User: The target is a shufflon-specific DNA recombinase from Pseudomonas viridiflava, possibly just one domain of it: MIESEIDRGICVSRFEAERTAFHQLIDRYISEIAPKHKGAYSEIKRLEALKRHPLATRIVATLTSSAFARYRDERLNIRKGNTVKRELALFQCVIEVARREWGIHLAENPVRMVSRPSYNDERSRRLDPIEEHICSVP

The starting nanobody is: QVKLEESGGGLVQAGGSLRLSCAASGRTSSLTYMGWFRQTPGKERELVAAISLNFGSPHYADSVKGRFTISRDNAKSTVYLQMNSLKPEDTAVYYCAAGRELLDPDYWGPGTQVTVSS

Computed backbone of the complex, before any changes:
């Protein structure tokens, strides 16, 4: 029935977080958001590397703060704190844009409350302009 | 499982125009991006332009912005590169590319030569 299909369409929009894989949000961010930033090439390269991580295959509704804390701890075995901080900031911005602009209904951004790693030269290095604007949506 | 076929290359004088076409066939529903890379002898392939098949947003190398335009058909199986105000520096083999990543394509076409004479 046409009306029930419209109702199912409306009901399906309420479940977008439960049927969307995280890599789909990353791809949308690469397509619509990252090109507007200064240094878009480097940002897209980083986002594509993040898309290769198993976290990106997860359904968005299953993403938790503990999943990103585990990501942080595992990545720190391989990369420096500044790099992992940038990775978490990109994840946070992708999810935040999705929550604000794309109808992905999550009660909270799971990355926001994850504590960031220290990096030893934080005093001597200011954030890149891109990093300061990662969560800025035009 | 995806085949890419380019057409439209050739010889043109500086200031001229060419239009490249690339048709994708096979299992194209898995593709997220299609676009064009180019290569000159002794250099690595470089991105020229790419388009998101899901969102339609184009991406361009700085060297071609304002001169080249990438577009796609409604079926998302063919992309076009309109190349205007061509320069001798645009001389290269142009490869259609497609895949799940913008900067690291999964599939490549055989390439078509574009030669811009001064």
């Amino acid at each position: 029935m046409i009306e029930s299909e419209i109702d199912r369409g409306i009901c399906v929009s309420r479940f977008e977080a439960e049927r969307t894989a995280f890599h789909q949000l990353i791809d949308r961010y690469i397509s619509e958001i990252a090109p507007k930033h200064k240094g878009a090439y480097s940002e897209i390269k980083r986002l594509e590397a993040l898309k290769r991580h198993p976290l990106a295959t997860r359904i968005v509704a299953t993403l938790t703060s503990s999943a990103f804390a585990r990501y942080r701890d595992e990545r720190l075995n391989i990369r420096k704190g500044n790099t992992v901080k940038r990775e978490l900031a990109l994840f946070q911005c992708v999810i935040e844009v999705a929550r604000r602009e794309w109808g992905i209904h999550l009660a909270e951004n799971p990355v926001r409350m994850v504590s960031r790693p220290s990096y030893n030269d934080e005093r001597s290095r200011r954030l890149d302009p891109i990093e300061e604007h990662i969560c800025s949506v035009p | 499982q995806v085949k890419l076929e380019e057409s439209g290359g050739g010889l043109v004088q500086a200031g001229g125009s060419l239009r490249l076409s690339c048709a994708a066939s096979g299992r194209t529903s898995s593709l997220t991006y299609m676009g064009w890379f180019r290569q000159t002898p002794g250099k690595e392939r470089e991105l020229v332009a790419a388009i998101s098949l899901n969102f339609g947003s184009p991406h361009y190398a700085d060297s071609v912005k304002g001169r080249f335009t990438i577009s796609r058909d409604n079926a998302k199986s063919t992309v076009y590169l309109q190349m205007n105000s061509l320069k001798p520096e645009d001389t290269a083999v142009y490869y259609c590319a497609a895949g799940r990543e913008l900067l690291d394509p999964d599939y490549w076409g055989p390439g078509t030569q574009v030669t811009v004479s001064s």

Where does it sit?

Reply: On a mostly helical, highly charged surface. CDR1 and CDR2 meet the target from Asp27 to Pro35, while CDR3 lies along Tyr41 to Arg52. Numbering is sequential along each chain, not an antibody scheme. All structures and binding outcomes here are computer predictions, not measurements.

User: The first step is S52N in CDR2, where the serine hydrogen-bonds to target Ser31. What happens?

Reply: Predicted binding is essentially unchanged. Asparagine makes the same hydrogen bond, so one small polar group seems to substitute for another. The start remains the running best.

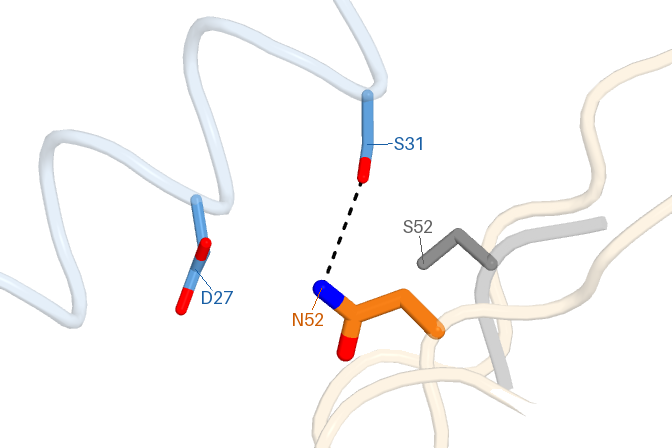
S52N near target Asp27 and Ser31, with the old side chain gray, the new one orange and target residues blue. The close-ups each come from a single predicted structure, whose polar contacts are dashed; the discussion ignores those that don't recur across predictions.

User: What about R100N in CDR3? The arginine has a backbone hydrogen bond with target Lys51.

Reply: It is predicted to bind far worse, with no reliable placement on the target. A backbone bond doesn't explain that; perhaps the arginine side chain supports the loop's shape.

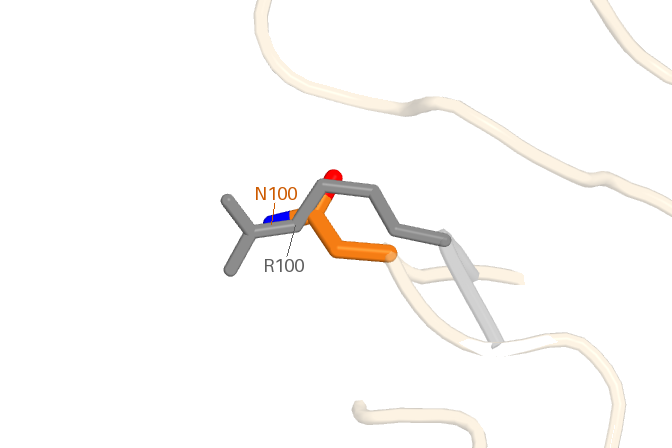
R100N, with no target residue near enough to draw.

User: And H59L, where the CDR2 histidine rests against target Pro35?

Reply: A predicted gain, and it becomes the running best. Leucine keeps that contact, although binder Leu102 loses touch with target Ile44. A nonpolar side chain probably suits proline's hydrocarbon ring better.

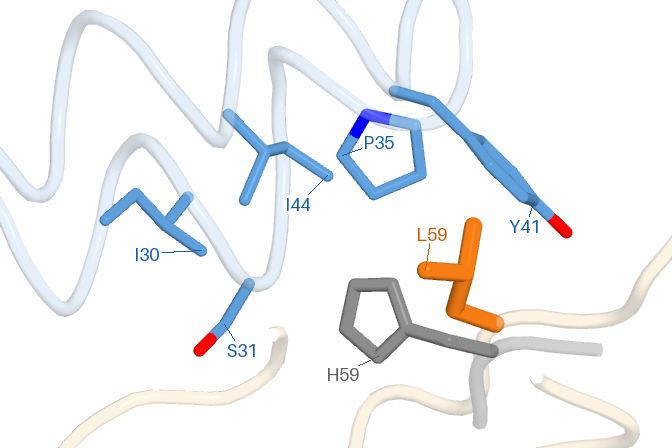
H59L amid target Ile30, Ser31, Pro35, Tyr41 and Ile44.

User: Next is L103F. This CDR3 leucine lies against target Tyr41, Ile44 and Lys45, with a backbone hydrogen bond to Glu48.

Reply: That is expected to reduce affinity. Phenylalanine keeps all those partners, and binder Leu102 regains Ile44, so the contacts don't explain the loss. A flat ring may fit less well than a branched chain.

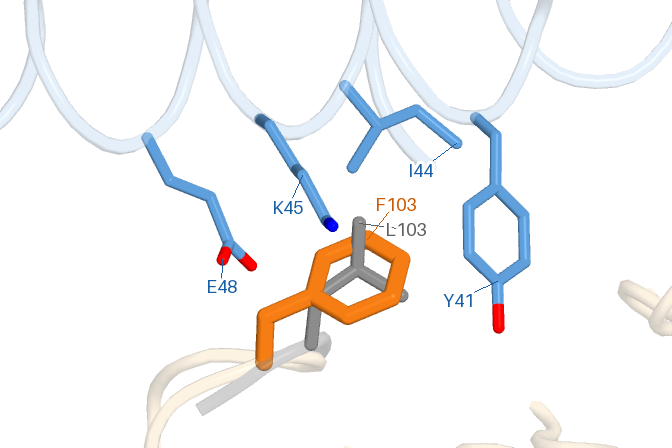
L103F against target Tyr41, Ile44, Lys45 and Glu48.

User: Y33L+L103R changes that leucine along with CDR1's Tyr33, which hydrogen-bonds to target Asp27 and touches Ile30. How does it fare?

Reply: Predicted binding is sharply reduced, and no dependable pose emerges. Leucine cannot make the tyrosine's side-chain hydrogen bond, and arginine would bring positive charge beside target Lys45. Either could be responsible.

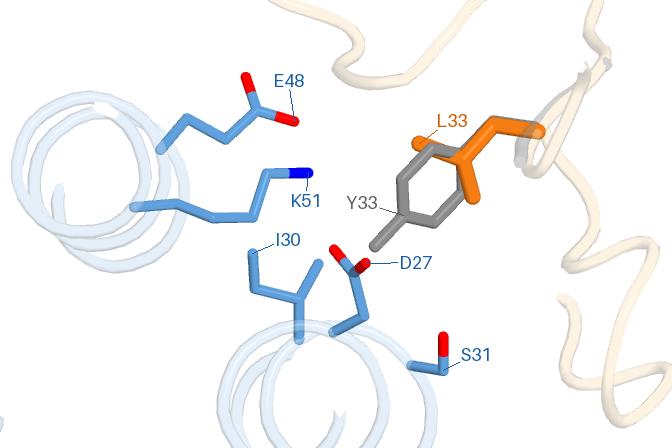
Y33L overlaid on the earlier pose, near target Asp27, Ile30 and Ser31.

User: What of S57H+L103G? CDR2's Ser57 touches target Ser31 and hydrogen-bonds to its backbone, while Leu103 covers the Tyr41 patch.

Reply: The pair is predicted to be harmful. Histidine touches Ser31 and Glu32 without the hydrogen bond, and glycine retains only the backbone bond to Glu48. Binder Leu102 regains Ile44, but Tyr33 loses Asp27 and Ile30, and Phe55 loses Arg28. Both ends of the interface change, so neither mutation can be singled out.

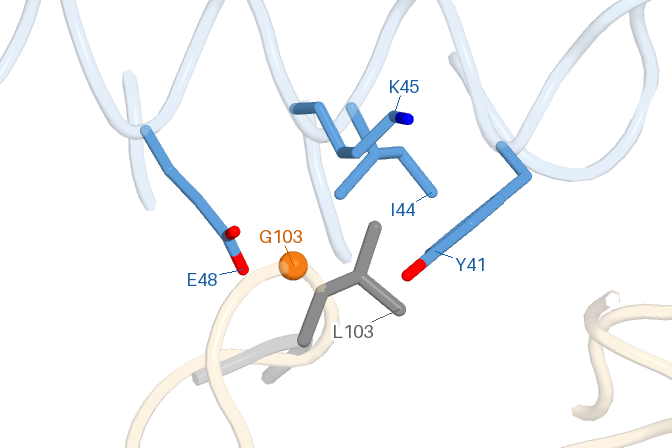
L103G beside target Tyr41, Ile44, Lys45 and Glu48.

User: And L103D alone, replacing the leucine on Tyr41, Ile44 and Lys45?

Reply: A large predicted loss, leaving the pose uncertain. Although Lys45 is nearby, aspartate would put a charge against nonpolar surface and near target Glu48, which probably outweighs any attraction.

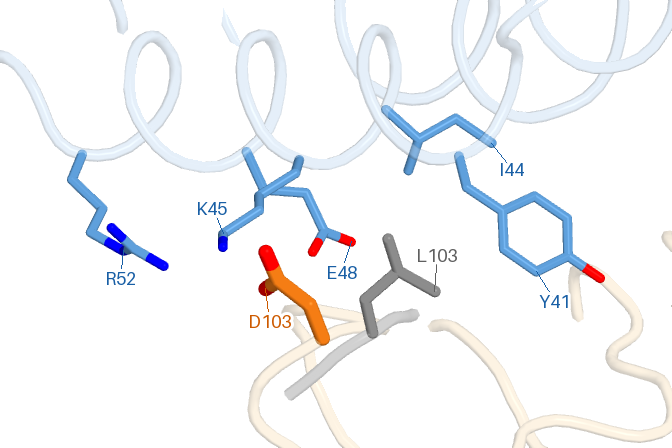
L103D overlaid on the earlier pose, near target Tyr41, Ile44, Lys45 and Glu48.

User: Y33N+F55D replaces Tyr33, on target Asp27 and Ile30, and CDR2's Phe55, on Arg28 and Ser31. What then?

Reply: It is expected to reduce affinity greatly, with no convincing complex. Two broad rings give way to short polar groups, probably sacrificing packing, though their separate effects are unknown.

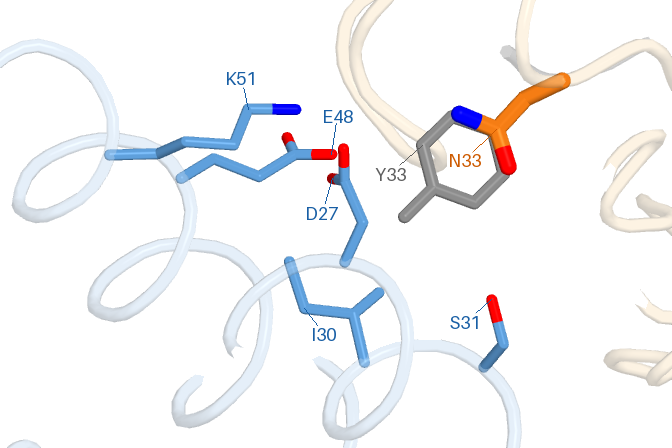
Y33N overlaid on the earlier pose, near target Asp27, Ile30 and Ser31.

User: How about S52L, at the serine that hydrogen-bonds to target Ser31?

Reply: This is predicted to be very harmful, and the nanobody cannot be placed with confidence. Unlike asparagine, leucine adds bulk without a hydrogen-bonding group, which may be a poor trade in this polar spot.

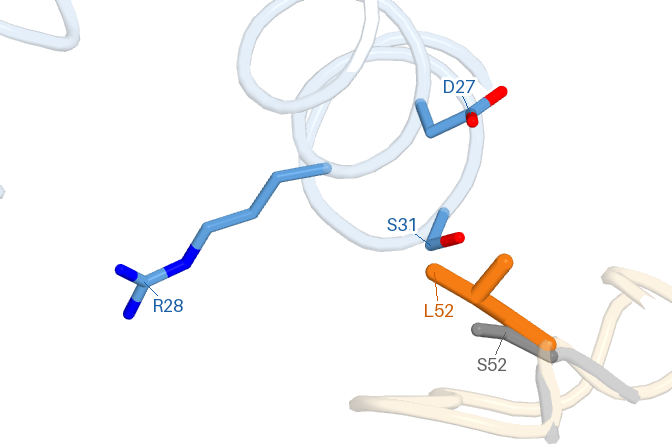
S52L overlaid on the earlier pose, near target Asp27, Arg28 and Ser31.

User: Now E101G in CDR3. The glutamate forms a salt bridge with target Arg52, but also presses against the like-charged Glu48.

Reply: Predicted binding is reduced. Glycine hardly reaches Glu48 and has no salt bridge. Relieving the repulsion apparently doesn't repay the loss of the whole side chain, and the loop may also loosen.

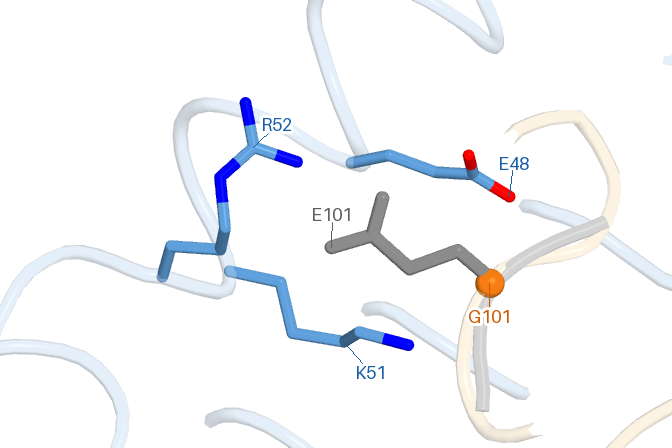
E101G facing target Glu48, Lys51 and Arg52.

User: What does L103M do, at the leucine contacting target Tyr41, Ile44, Lys45 and Glu48?

Reply: It is predicted to bind worse. Methionine preserves every contact, so the cause is unclear. Together with phenylalanine, it suggests that leucine's shape matters as well as its hydrophobicity.

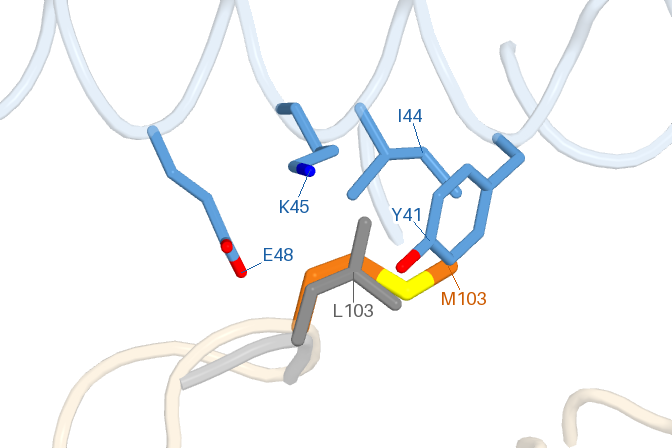
L103M against target Tyr41, Ile44, Lys45 and Glu48.

User: And S57Y, where the serine touches target Ser31 and bonds to its backbone?

Reply: The result is a predicted loss. Tyrosine touches Ser31 and Glu32 and still has a backbone hydrogen bond with Ser31. No missing partner accounts for it, but a ring may be too bulky here.

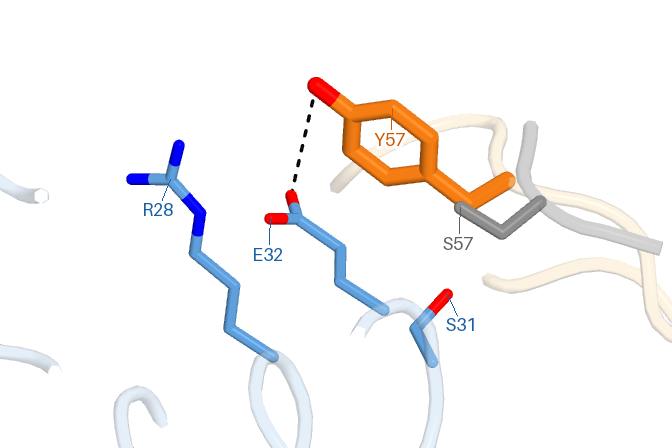
S57Y near target Arg28, Ser31 and Glu32.

User: E101F also replaces the glutamate lying against target Glu48 and paired with Arg52. What is predicted?

Reply: It is expected to enhance affinity, and joins H59L in the running best. The ring lies across Glu48, Lys51 and Arg52, while binder Asp104 takes over the salt bridge to Arg52. Like glycine, phenylalanine removes the repulsion, but it also covers the hydrocarbon stems of these charged residues, which likely makes the difference.

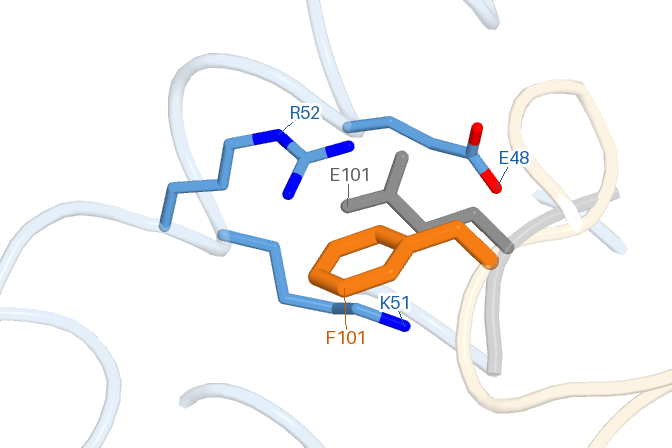
E101F facing target Glu48, Lys51 and Arg52.

User: Then R100S+F101D changes that ring, on Glu48, Lys51 and Arg52, plus the arginine with the backbone bond to Lys51.

Reply: Predicted binding is greatly reduced. Serine keeps the backbone bond, and aspartate forms salt bridges with Lys51 and Arg52, but negative charge returns beside Glu48. The binder's framework Leu47 also loses target Tyr41. Losing the ring may hurt, but replacing Arg100 alone was already very costly, so the blame can't be divided.

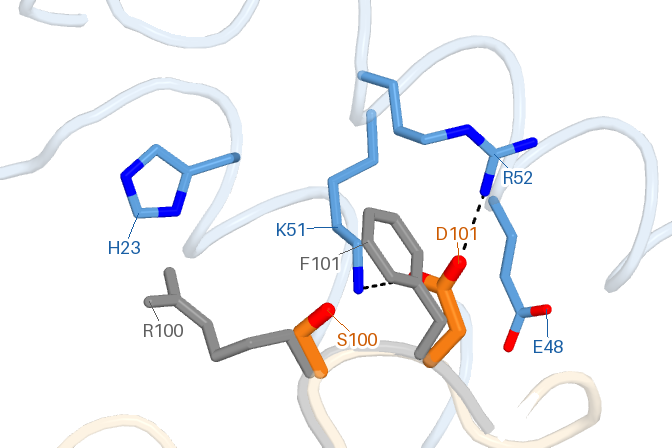
R100S+F101D near target His23, Glu48, Lys51 and Arg52.

User: What about S52R? In the running best, Ser52 only grazes target Ser31.

Reply: It is predicted to bind much worse, without a trustworthy pose. Target Asp27 might attract arginine, but Arg28 is also close, and there is probably little room for so long a side chain.

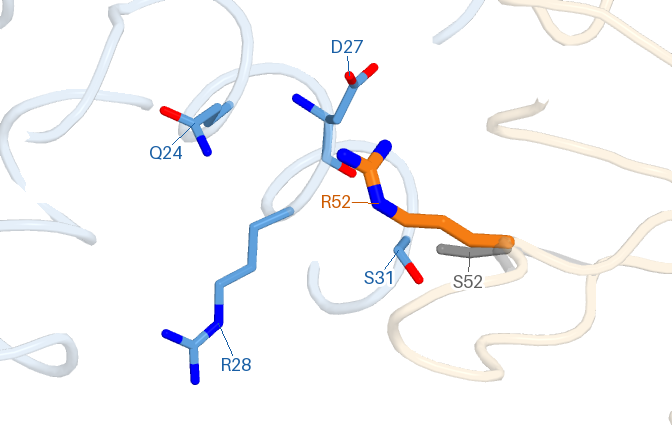
S52R overlaid on the earlier pose, near target Gln24, Asp27, Arg28 and Ser31.

User: And S52I, at that same lightly touching serine?

Reply: This is predicted to be harmful, though less so than arginine. Isoleucine contacts target Asp27 and Ser31, and Ser31 gains a backbone hydrogen bond with binder Ser57 and contact with Leu59. However, binder Tyr33 loses Ile30, Leu47 loses Tyr41 and Phe55 loses Ser31. Nonpolar bulk seems to displace its neighbors.

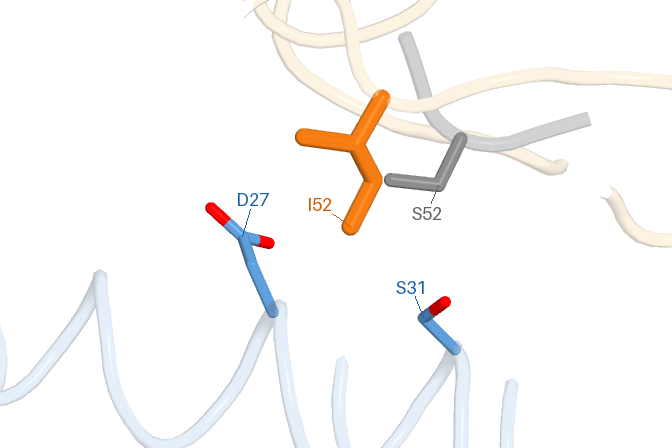
S52I beside target Asp27 and Ser31.

User: S52N+F55Y changes that serine together with Phe55, which rests on target Arg28 and Ser31. What happens?

Reply: Predicted binding is improved, making this the running best. Asparagine hydrogen-bonds to Ser31 and the Asp27 backbone, while tyrosine keeps only Arg28. Binder Tyr33 adds a bond to the Asp27 backbone, and Ser57 touches and hydrogen-bonds to Glu32, although Tyr33 loses Ile30 and Leu47 loses Tyr41. The richer polar network may explain the gain. S52N alone was neutral in an earlier background and F55Y is untested alone, so credit goes to the pair.

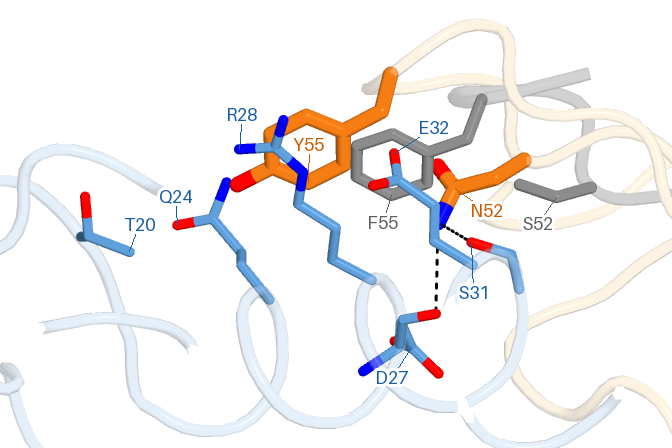
S52N+F55Y near target Asp27, Arg28, Ser31 and Glu32.

User: Which design is best overall?

Reply: The one carrying S52N+F55Y+H59L+E101F, which has a confidently modelled interface and is predicted to bind far better than the start: QVKLEESGGGLVQAGGSLRLSCAASGRTSSLTYMGWFRQTPGKERELVAAINLNYGSPLYADSVKGRFTISRDNAKSTVYLQMNSLKPEDTAVYYCAAGRFLLDPDYWGPGTQVTVSS

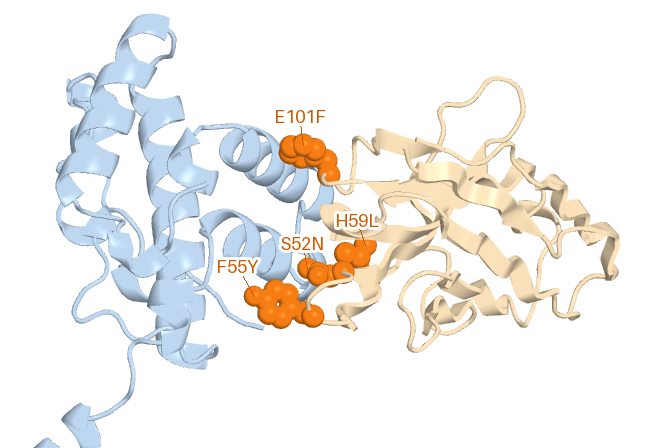
The final complex, with the target pale blue, the binder pale orange and side chains that differ from the start as orange spheres.

User: So what does this target want from a binder?

Reply: Around target Asp27 to Glu32, the predictions favor hydrogen bonding flanked by rings: binder Tyr33 on Asp27, Tyr55 on Arg28, and compact, polar Asn52 and Ser57. Leucine is preferred to histidine at 59, which ends up against target Ser31.

In CDR3, they favor keeping Arg100 and placing an uncharged ring at 101 across target Glu48, Lys51 and Arg52, with binder Asp104 supplying the salt bridge. Leu102 and Leu103 make backbone hydrogen bonds to Glu48 and cover Ile44, with Leu103 also reaching Tyr41 and Lys45.

They argue against nonpolar bulk or arginine at 52, rings at 57, glycine or acids at 101, and every replacement tried for Leu103, especially charged ones. Tyr33 also looks worth keeping, though it was only ever replaced alongside another mutation.